# Side-chain preferences of a minibinder against an Aha1-like domain

## The starting design and its site

The starting design was a 69-residue helical minibinder that laid its first two helices against the target, an Activator of Hsp90 ATPase homologue 1/2-like C-terminal domain-containing protein from Bacteroidota. All structures and outcomes described here are computed predictions, untested by experiment.

Target sequence: MEENEWSKFRLRVNINADITAAYEAWSSPQALESWFLRKAIFKDAQGNIKDSQAAIEEGDTYEWYWHGYPDSIVEKGTILKANGKDVFSFTFSLKCPVTISIYPEAGETIVELIESNLPTDRENGLKYFVGDSRGWIFYMANLKSILEGGLDLRNKKPDLTDVITS

Starting design: SEEDELAQRILDEVRRMAAEAQAQGNTLEAALLIEVAKLFVQKADDPGVRQGGRDLIEELQNFIEEEAQ

Folding the sequences together gives this model.
């Protein structure tokens, strides 16, 4: 039973914004670039590059680039679900599914992130459980900051080295 | 067990990252590592490993409080 405890993690953040605004933060390349990515390239099922304001849809593929990293550091994956209102899901890392669910609780809007099917072998378990959870905690905090009218926590100055960028 | 060994390695890595954050005065990184450690404590089965995680959380919380003064 407990052999799979390290293959999954769940994060929740409460955000003072409505569910529509919380979903929209994920729903287009431009929106993702406002809090998460330096450059979000999406292609539809036919391989056509999607415009920066286009709605992201199930079956789209992506290439993601972050502030503070060169273009040689890129994540590639596929959108598994994008229902337009409260569920957004994609492959990440070694094709591990990440699912965002947005729902009300105790008068707050909750953005929940679950990453699952993480490898648990000695080589990879440390890298993905620690690395992915730490990274998502930062970006979920940044999402909260941005949506509540706060500052963007990311360093976007390419000339600064050896600083926290995420 | 293999799971216990992974848990200990995770704790050791978070400790290493925490030591670096403290040496650099980096309270944002310390706060992020507190949240990682909380996930770890929820999942670790071994009582000694769990206590190690709780001790690290307290250490980082104290660091953040000292830096705020």
């Amino acid at each position: 039973m407990e052999e799979n405890e390290w293959s999954k993690f769940r994060l929740r953040v409460n955000i003072n914004a409505d569910i529509t605004a919380a979903y929209e933060a994920w729903s287009s390349p431009q929106a993702l670039e406002s809090w998460f990515l330096r450059k979000a390239i999406f292609k539809d099922a036919q391989g056509n590059i999607k415009d920066s304001q286009a709605a992201i849809e199930e079956g789209d593929t992506y290439e993601w680039y972050w502030h503070g990293y060169p273009d040689s550091i890129v994540e590639k994956g596929t959108i598994l679900k994008a229902n337009g209102k409260d569920v957004f899901s994609f492959t990440f890392s070694l094709k591990c599914p990440v699912t965002i669910s947005i729902y009300p609780e105790a008068g707050e809007t909750i953005v929940e992130l679950i990453e699952s099917n993480l490898p648990t072998d000695r080589e990879n378990g440390l890298k993905y459980f620690v690395g992915d959870s730490r990274g998502w905690i930062f970006y979920m905090a940044n999402l909260k900051s941005i949506l509540e009218g706060g500052l963007d926590l990311r360093n976007k100055k390419p000339d600064l080295t050896d600083v926290i960028t995420s | 067990s293999e799971e216990d060994e992974l848990a200990q390695r995770i704790l050791d890595e978070v400790r290493r990252m925490a030591a670096e954050a403290q040496a650099q005065g980096n309270t944002l990184e310390a706060a992020l590592l507190i949240e990682v450690a909380k996930l770890f404590v929820q999942k670790a089965d071994d009582p000694g490993v769990r206590q190690g995680g709780r001790d690290l959380i307290e250490e980082l919380q104290n660091f953040i409080e000292e830096e705020a003064q």

The site joined the target's N-terminal segment, including W6 and F9, to a helix running through R122, L126, F129, V130, R134, I137 and F138. Binder residues E3, L6, A7, I10, F40 and A44 surrounded target W6, while binder K43 hydrogen-bonded to the nearby target backbone. Binder L32, E35, V36 and L39 lay along the target helix. Salt bridges linked binder E5 to target R122, binder E29 to target R134, and binder K43 to target E5.

Each step made one edit to the incumbent, the best design up to that point, and was judged against it. Edits always refer to binder positions.

## Along the target helix and the I164 loop

The L32→F variant of step 1, set against the starting design, was predicted to be a weaker binder. The leucine, on helix 2, had rested against target I137 and F138, whereas the phenylalanine variant could not be placed on the target with confidence. The ring may have been awkward to accommodate in this background, and the edit was dropped.

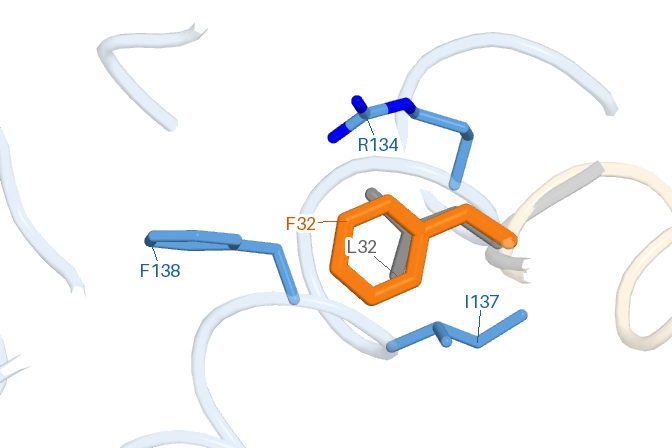
The L32→F edit beside target R134, I137 and F138, with the old side chain in gray, the new one in orange and target residues in blue. Only one of the repeated predictions is pictured each time, with dashes for its possible hydrogen bonds; a bond that most other predictions lack is treated as absent in the text.

In step 2, the M17→V variant's modelled binding underperformed the incumbent's. Methionine had only grazed target V130 from helix 1, yet valine left no reliable binding mode. A short, β-branched side chain has less reach and suits a helix less well, and either property could have mattered.

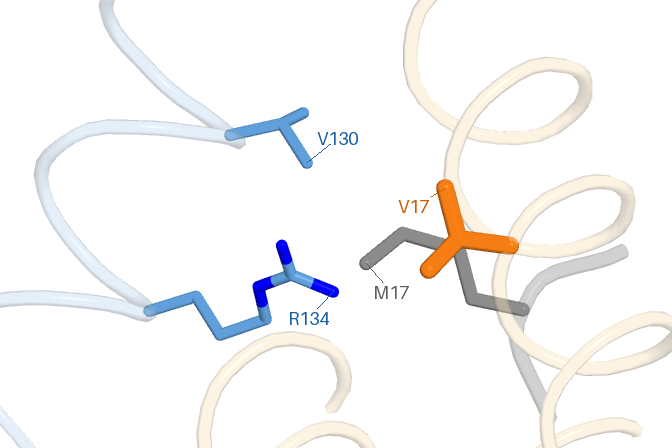
The M17→V edit with target V130 and R134.

Predicted engagement of the target by the L28→F variant, in step 3, persisted essentially unchanged. Leucine at this helix 2 position touched target I164, and phenylalanine kept that contact while also reaching target F138. The added hydrophobic contact brought no evident benefit, so the starting design remained the incumbent.

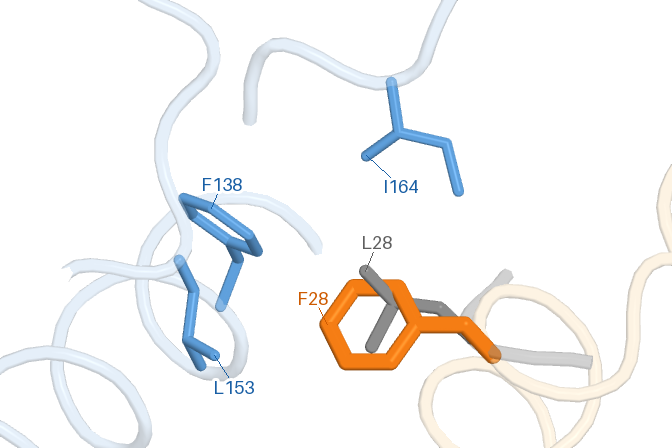
The L28→F edit with target F138, L153 and I164.

## Around target W6

Step 4 introduced F40→V, and the predicted affinity was greatly improved. Both side chains contacted target W6 from helix 2, but in the valine variant binder E3 also gained a hydrogen bond to the backbone of target E5. The smaller residue plausibly relieved crowding around the tryptophan and let the binder settle against the N-terminal segment. This variant became the incumbent.

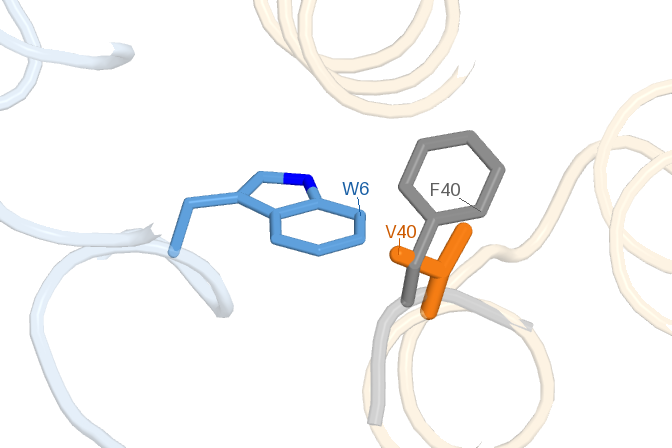
The F40→V edit beside target W6.

With K43→V, in step 5, the binder was expected to grip the target far worse. The lysine on helix 2 had hydrogen-bonded to the backbone of target E5 and K8, formed a salt bridge with that glutamate, and lain against target W6, F9 and F129. No dependable complex emerged with valine, which has neither the long aliphatic stem nor the charged tip for such interactions.

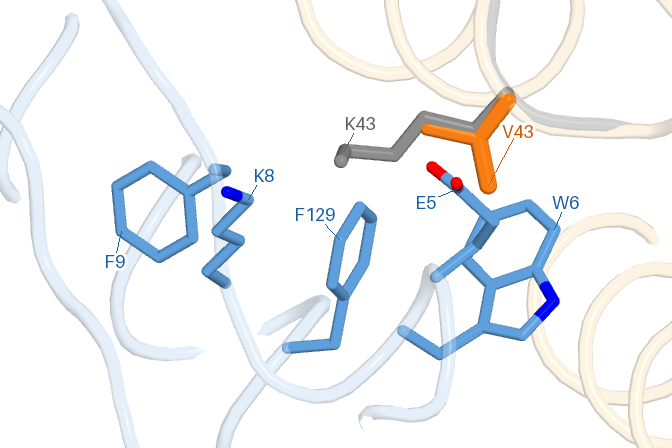
The K43→V variant laid onto the earlier design's pose, with target E5, W6, K8, F9 and F129.

Step 6, A7→M, probably left the binder holding the target much less tightly, according to the model. Alanine on helix 1 sat directly against target W6, and the methionine variant had no well-defined placement. The likely explanation is that a space suited to a methyl group could not take a long side chain.

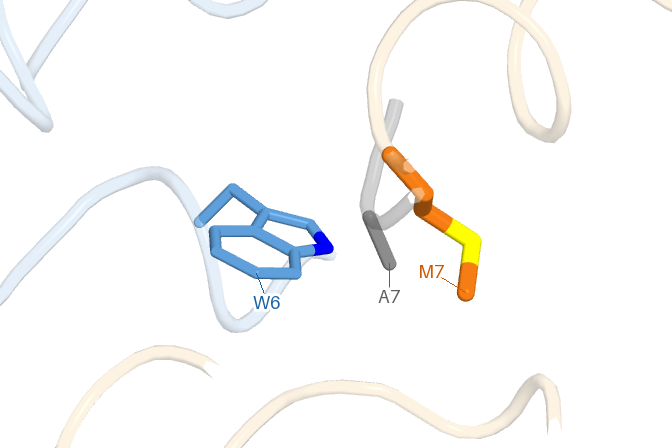
The A7→M edit beside target W6.

## The target helix from R122 to F138

Step 7 returned to L32→F, now alongside V40, and the variant was predicted to be about equivalent to the incumbent as a binder. Leucine and phenylalanine both contacted target R134, I137 and F138. The penalty seen in step 1 thus appeared to depend on the rest of the interface, although the ring helped in neither background and was not kept.

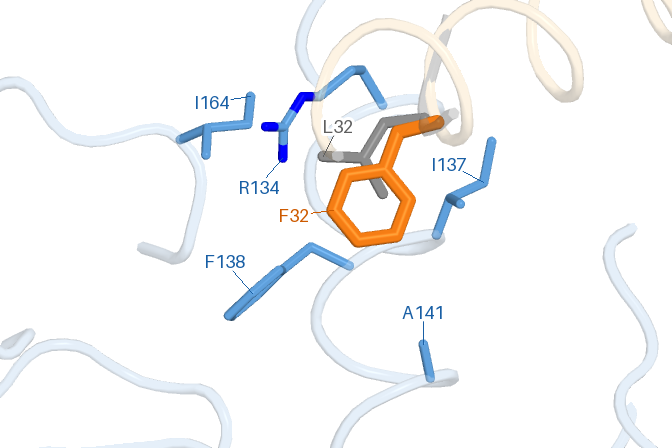
The L32→F edit with target R134, I137, F138, A141 and I164.

The computed binding of the R9→F variant, in step 8, fell short of the incumbent's. Arginine on helix 1 had lain against target R122 and hydrogen-bonded to its backbone, at the price of bringing two positive charges together. Phenylalanine removed both the repulsion and the bond, and touched target R122 and L126. Meanwhile binder L6 lost contact with target G125, and binder I10 with target V130, suggesting that the ring disturbed its neighbours.

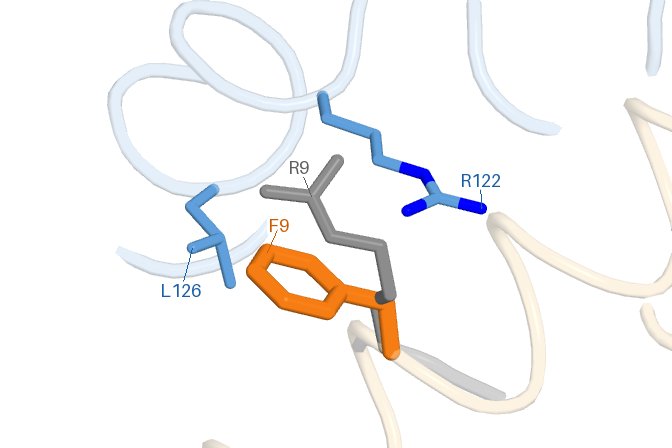
The R9→F edit with target R122 and L126.

In step 9, modelled engagement by the V36→Y variant waned sharply. Valine on helix 2 had rested against target R134, and with tyrosine the binder could not be docked reliably. The helices probably approached too closely here to admit a large phenolic ring.

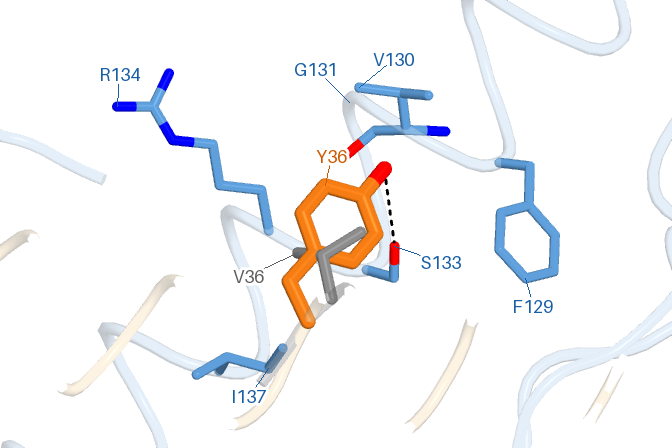
The V36→Y edit among target F129, V130, S133, R134 and I137.

For M17→Q, in step 10, the predicted affinity was compromised. In the incumbent, methionine was packed against target V130, which glutamine merely brushed. Taken with the valine result, this suggested that the position benefited from a side chain both long and nonpolar.

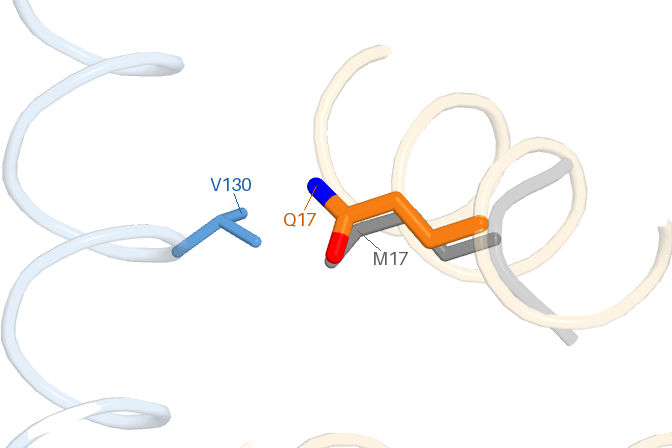
The M17→Q edit beside target V130.

## Binder helix 2 and the adjoining loop

With A44→L, in step 11, the binder was predicted to grip the target less well. This loop residue touched target W6 before and after the edit, but binder K43 lost its contact with target F9. The added bulk may have nudged the neighbouring lysine out of position.

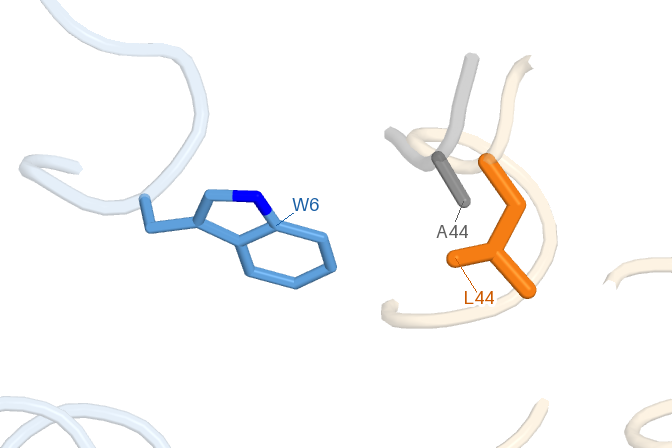
The A44→L edit beside target W6.

Step 12, K43→W, was expected to leave the binder attached far less tightly. No trustworthy arrangement was found for the variant. Although an indole might seem suited to target W6, F9 and F129, it is bulky and uncharged, and presumably could not replace the lysine's salt bridge and backbone hydrogen bonds.

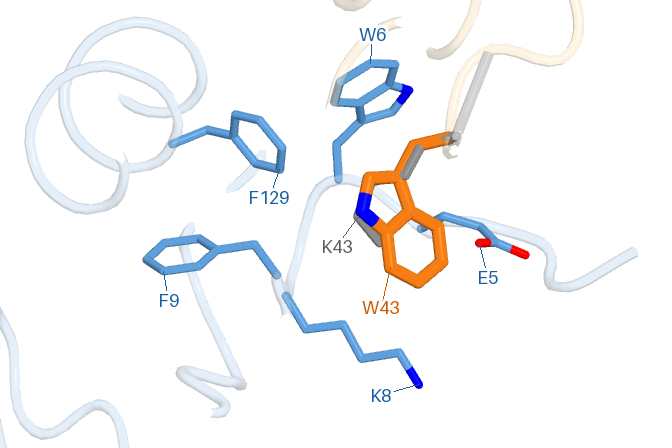
The K43→W edit with target E5, W6, K8, F9 and F129.

The E35→Q variant of step 13, set against the incumbent, was a weaker binder in the model. Glutamate and glutamine both lay against target I137 from helix 2, so the contacts did not explain the difference. The negative charge may have contributed at longer range or within the binder itself.

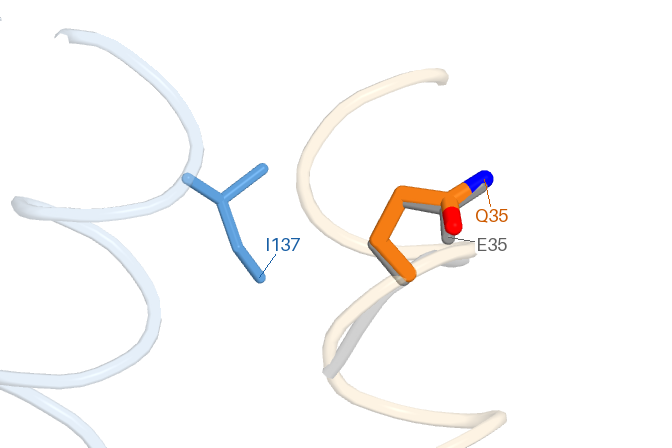
The E35→Q edit beside target I137.

## Target R122 and the N-terminal segment

In step 14, the R9→L variant's predicted binding outperformed the incumbent's. Leucine gave up the backbone hydrogen bond but stayed against target R122, without placing a like charge beside it. Phenylalanine had also removed that charge, so the gain probably required a side chain that left neighbouring contacts intact as well. The edit was carried forward, making F40→V + R9→L the incumbent.

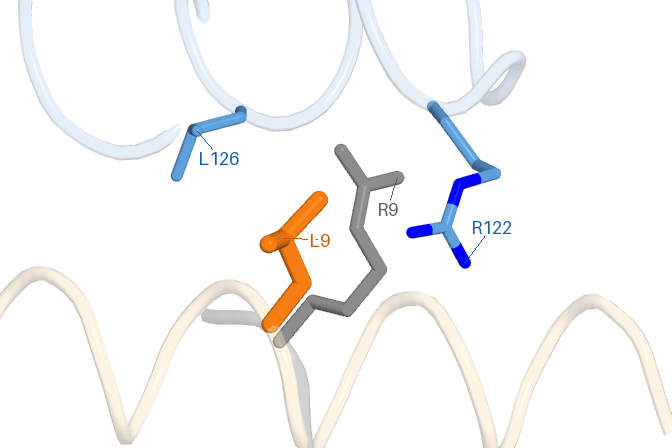
The R9→L edit with target R122 and L126.

Computed engagement by the L6→D variant, in step 15, fell steeply. Leucine on helix 1 had spanned target W6, T120 and G125, whereas aspartate formed a salt bridge with target R122 and touched target L126. Elsewhere, binder E2 and E5 gained contacts with target R122, and binder L28 with target F138, but binder E3 no longer rested on target N4 and W6, nor binder M17 on target V130. The new charge pair apparently could not repay the lost hydrophobic packing and the accompanying shift.

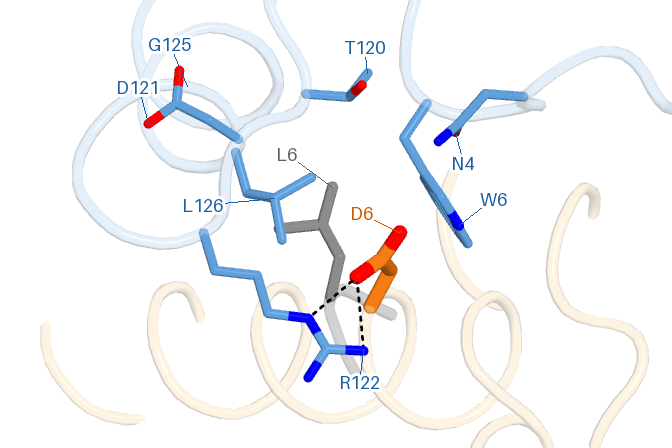
The L6→D edit with target N4, W6, T120, R122, G125 and L126.

For K43→Y, in step 16, the expected affinity was severely compromised. Tyrosine still touched target E5, W6, F9 and F129, but exchanged the lysine's salt bridge and hydrogen bonds for a bond to the backbone of target R10. Binder E3 and D45 now lay near the like-charged target E5, and binder V40 lost contact with target W6. Together with the valine and tryptophan results, this implied that packing was insufficient without the lysine's ammonium group.

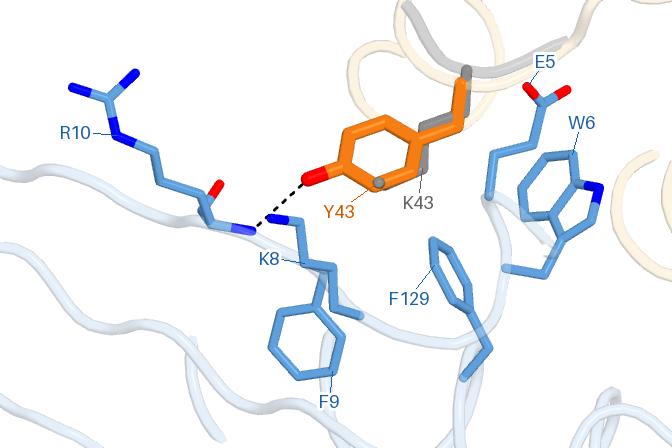
The K43→Y edit with target E5, W6, K8, F9, R10 and F129.

## Positions across the three binder helices

With L32→V, in step 17, the binder was predicted to grip the target better. Valine met the same target residues as leucine, R134, I137 and F138, so the contacts alone did not account for the gain. A compact side chain may have fitted this surface more easily, consistent with phenylalanine never having helped. The incumbent became F40→V + R9→L + L32→V.

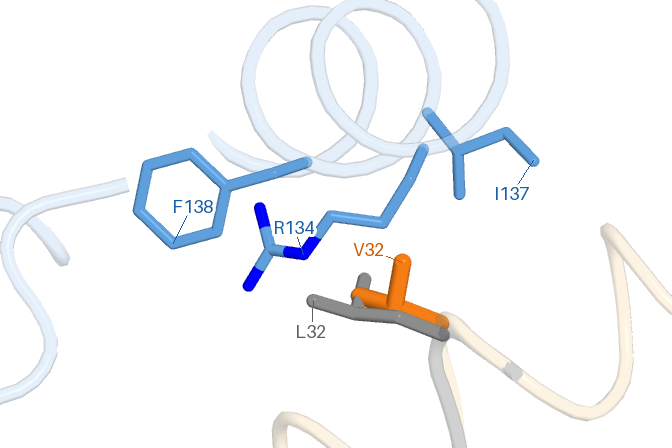
The L32→V edit with target R134, I137 and F138.

Step 18, L9→I, left the binder holding the target less tightly in the prediction. Isoleucine kept the contact with target R122 and added target L126, which binder I10 then ceased to touch. As with phenylalanine, reaching that target leucine coincided with a lost contact for binder I10, suggesting competition between the adjacent side chains.

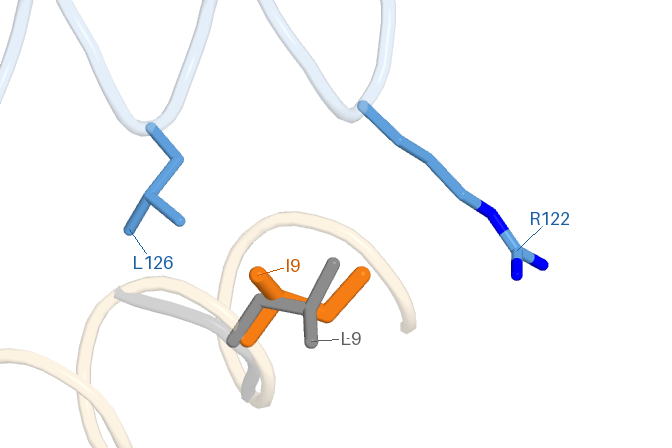
The L9→I edit with target R122 and L126.

The R54→E variant of step 19, set against the incumbent, was predicted to be a roughly equivalent binder. Neither residue made a persistent contact with the target from helix 3, which probably explains why reversing the charge mattered little. The edit was not retained.

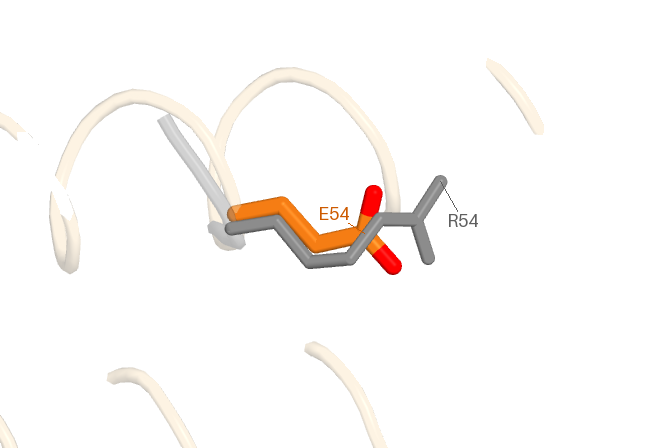
The R54→E edit, with no target residue near enough to be drawn.

## What the target asked of a binder

The best design overall carried F40→V + R9→L + L32→V. Its interface was modelled with confidence, and it was predicted to bind far better than the starting design.

Final design: SEEDELAQLILDEVRRMAAEAQAQGNTLEAAVLIEVAKLVVQKADDPGVRQGGRDLIEELQNFIEEEAQ

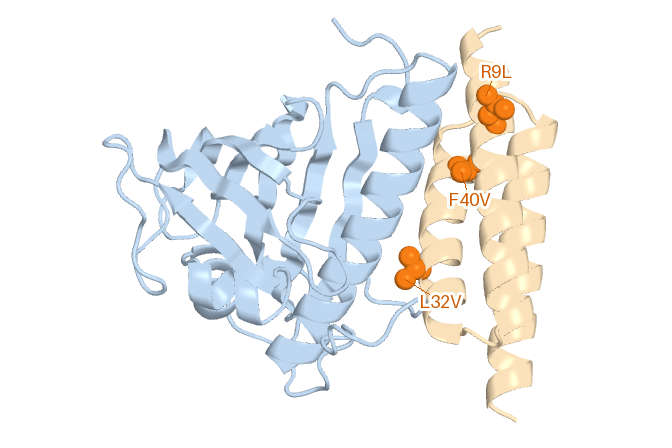
The whole final complex, with the target in pale blue, the binder in pale orange and the side chains that differ from the start as orange spheres.

The predictions favored a close, uncrowded hydrophobic enclosure for target W6, formed by binder L6, A7, I10, V40 and A44. Small side chains were preferred at positions 7, 40 and 44, and leucine was strongly preferred to aspartate at position 6. Beside this cluster they favored lysine at position 43, its stem against the target's aromatic residues and its tip engaging target E5 and the backbone. Every replacement tried there carried a large predicted cost.

Along the target helix, the predictions favored compact valines at binder positions 32 and 36, the long nonpolar methionine at 17, glutamate over glutamine at 35, and an uncharged leucine at 9 facing target R122. They were indifferent to the edits tried at 28 and 54. What they weighed against was added bulk at positions 7, 36, 40 and 44, a charge at 6, a ring or β-branch at 9, and any loss of the lysine at 43.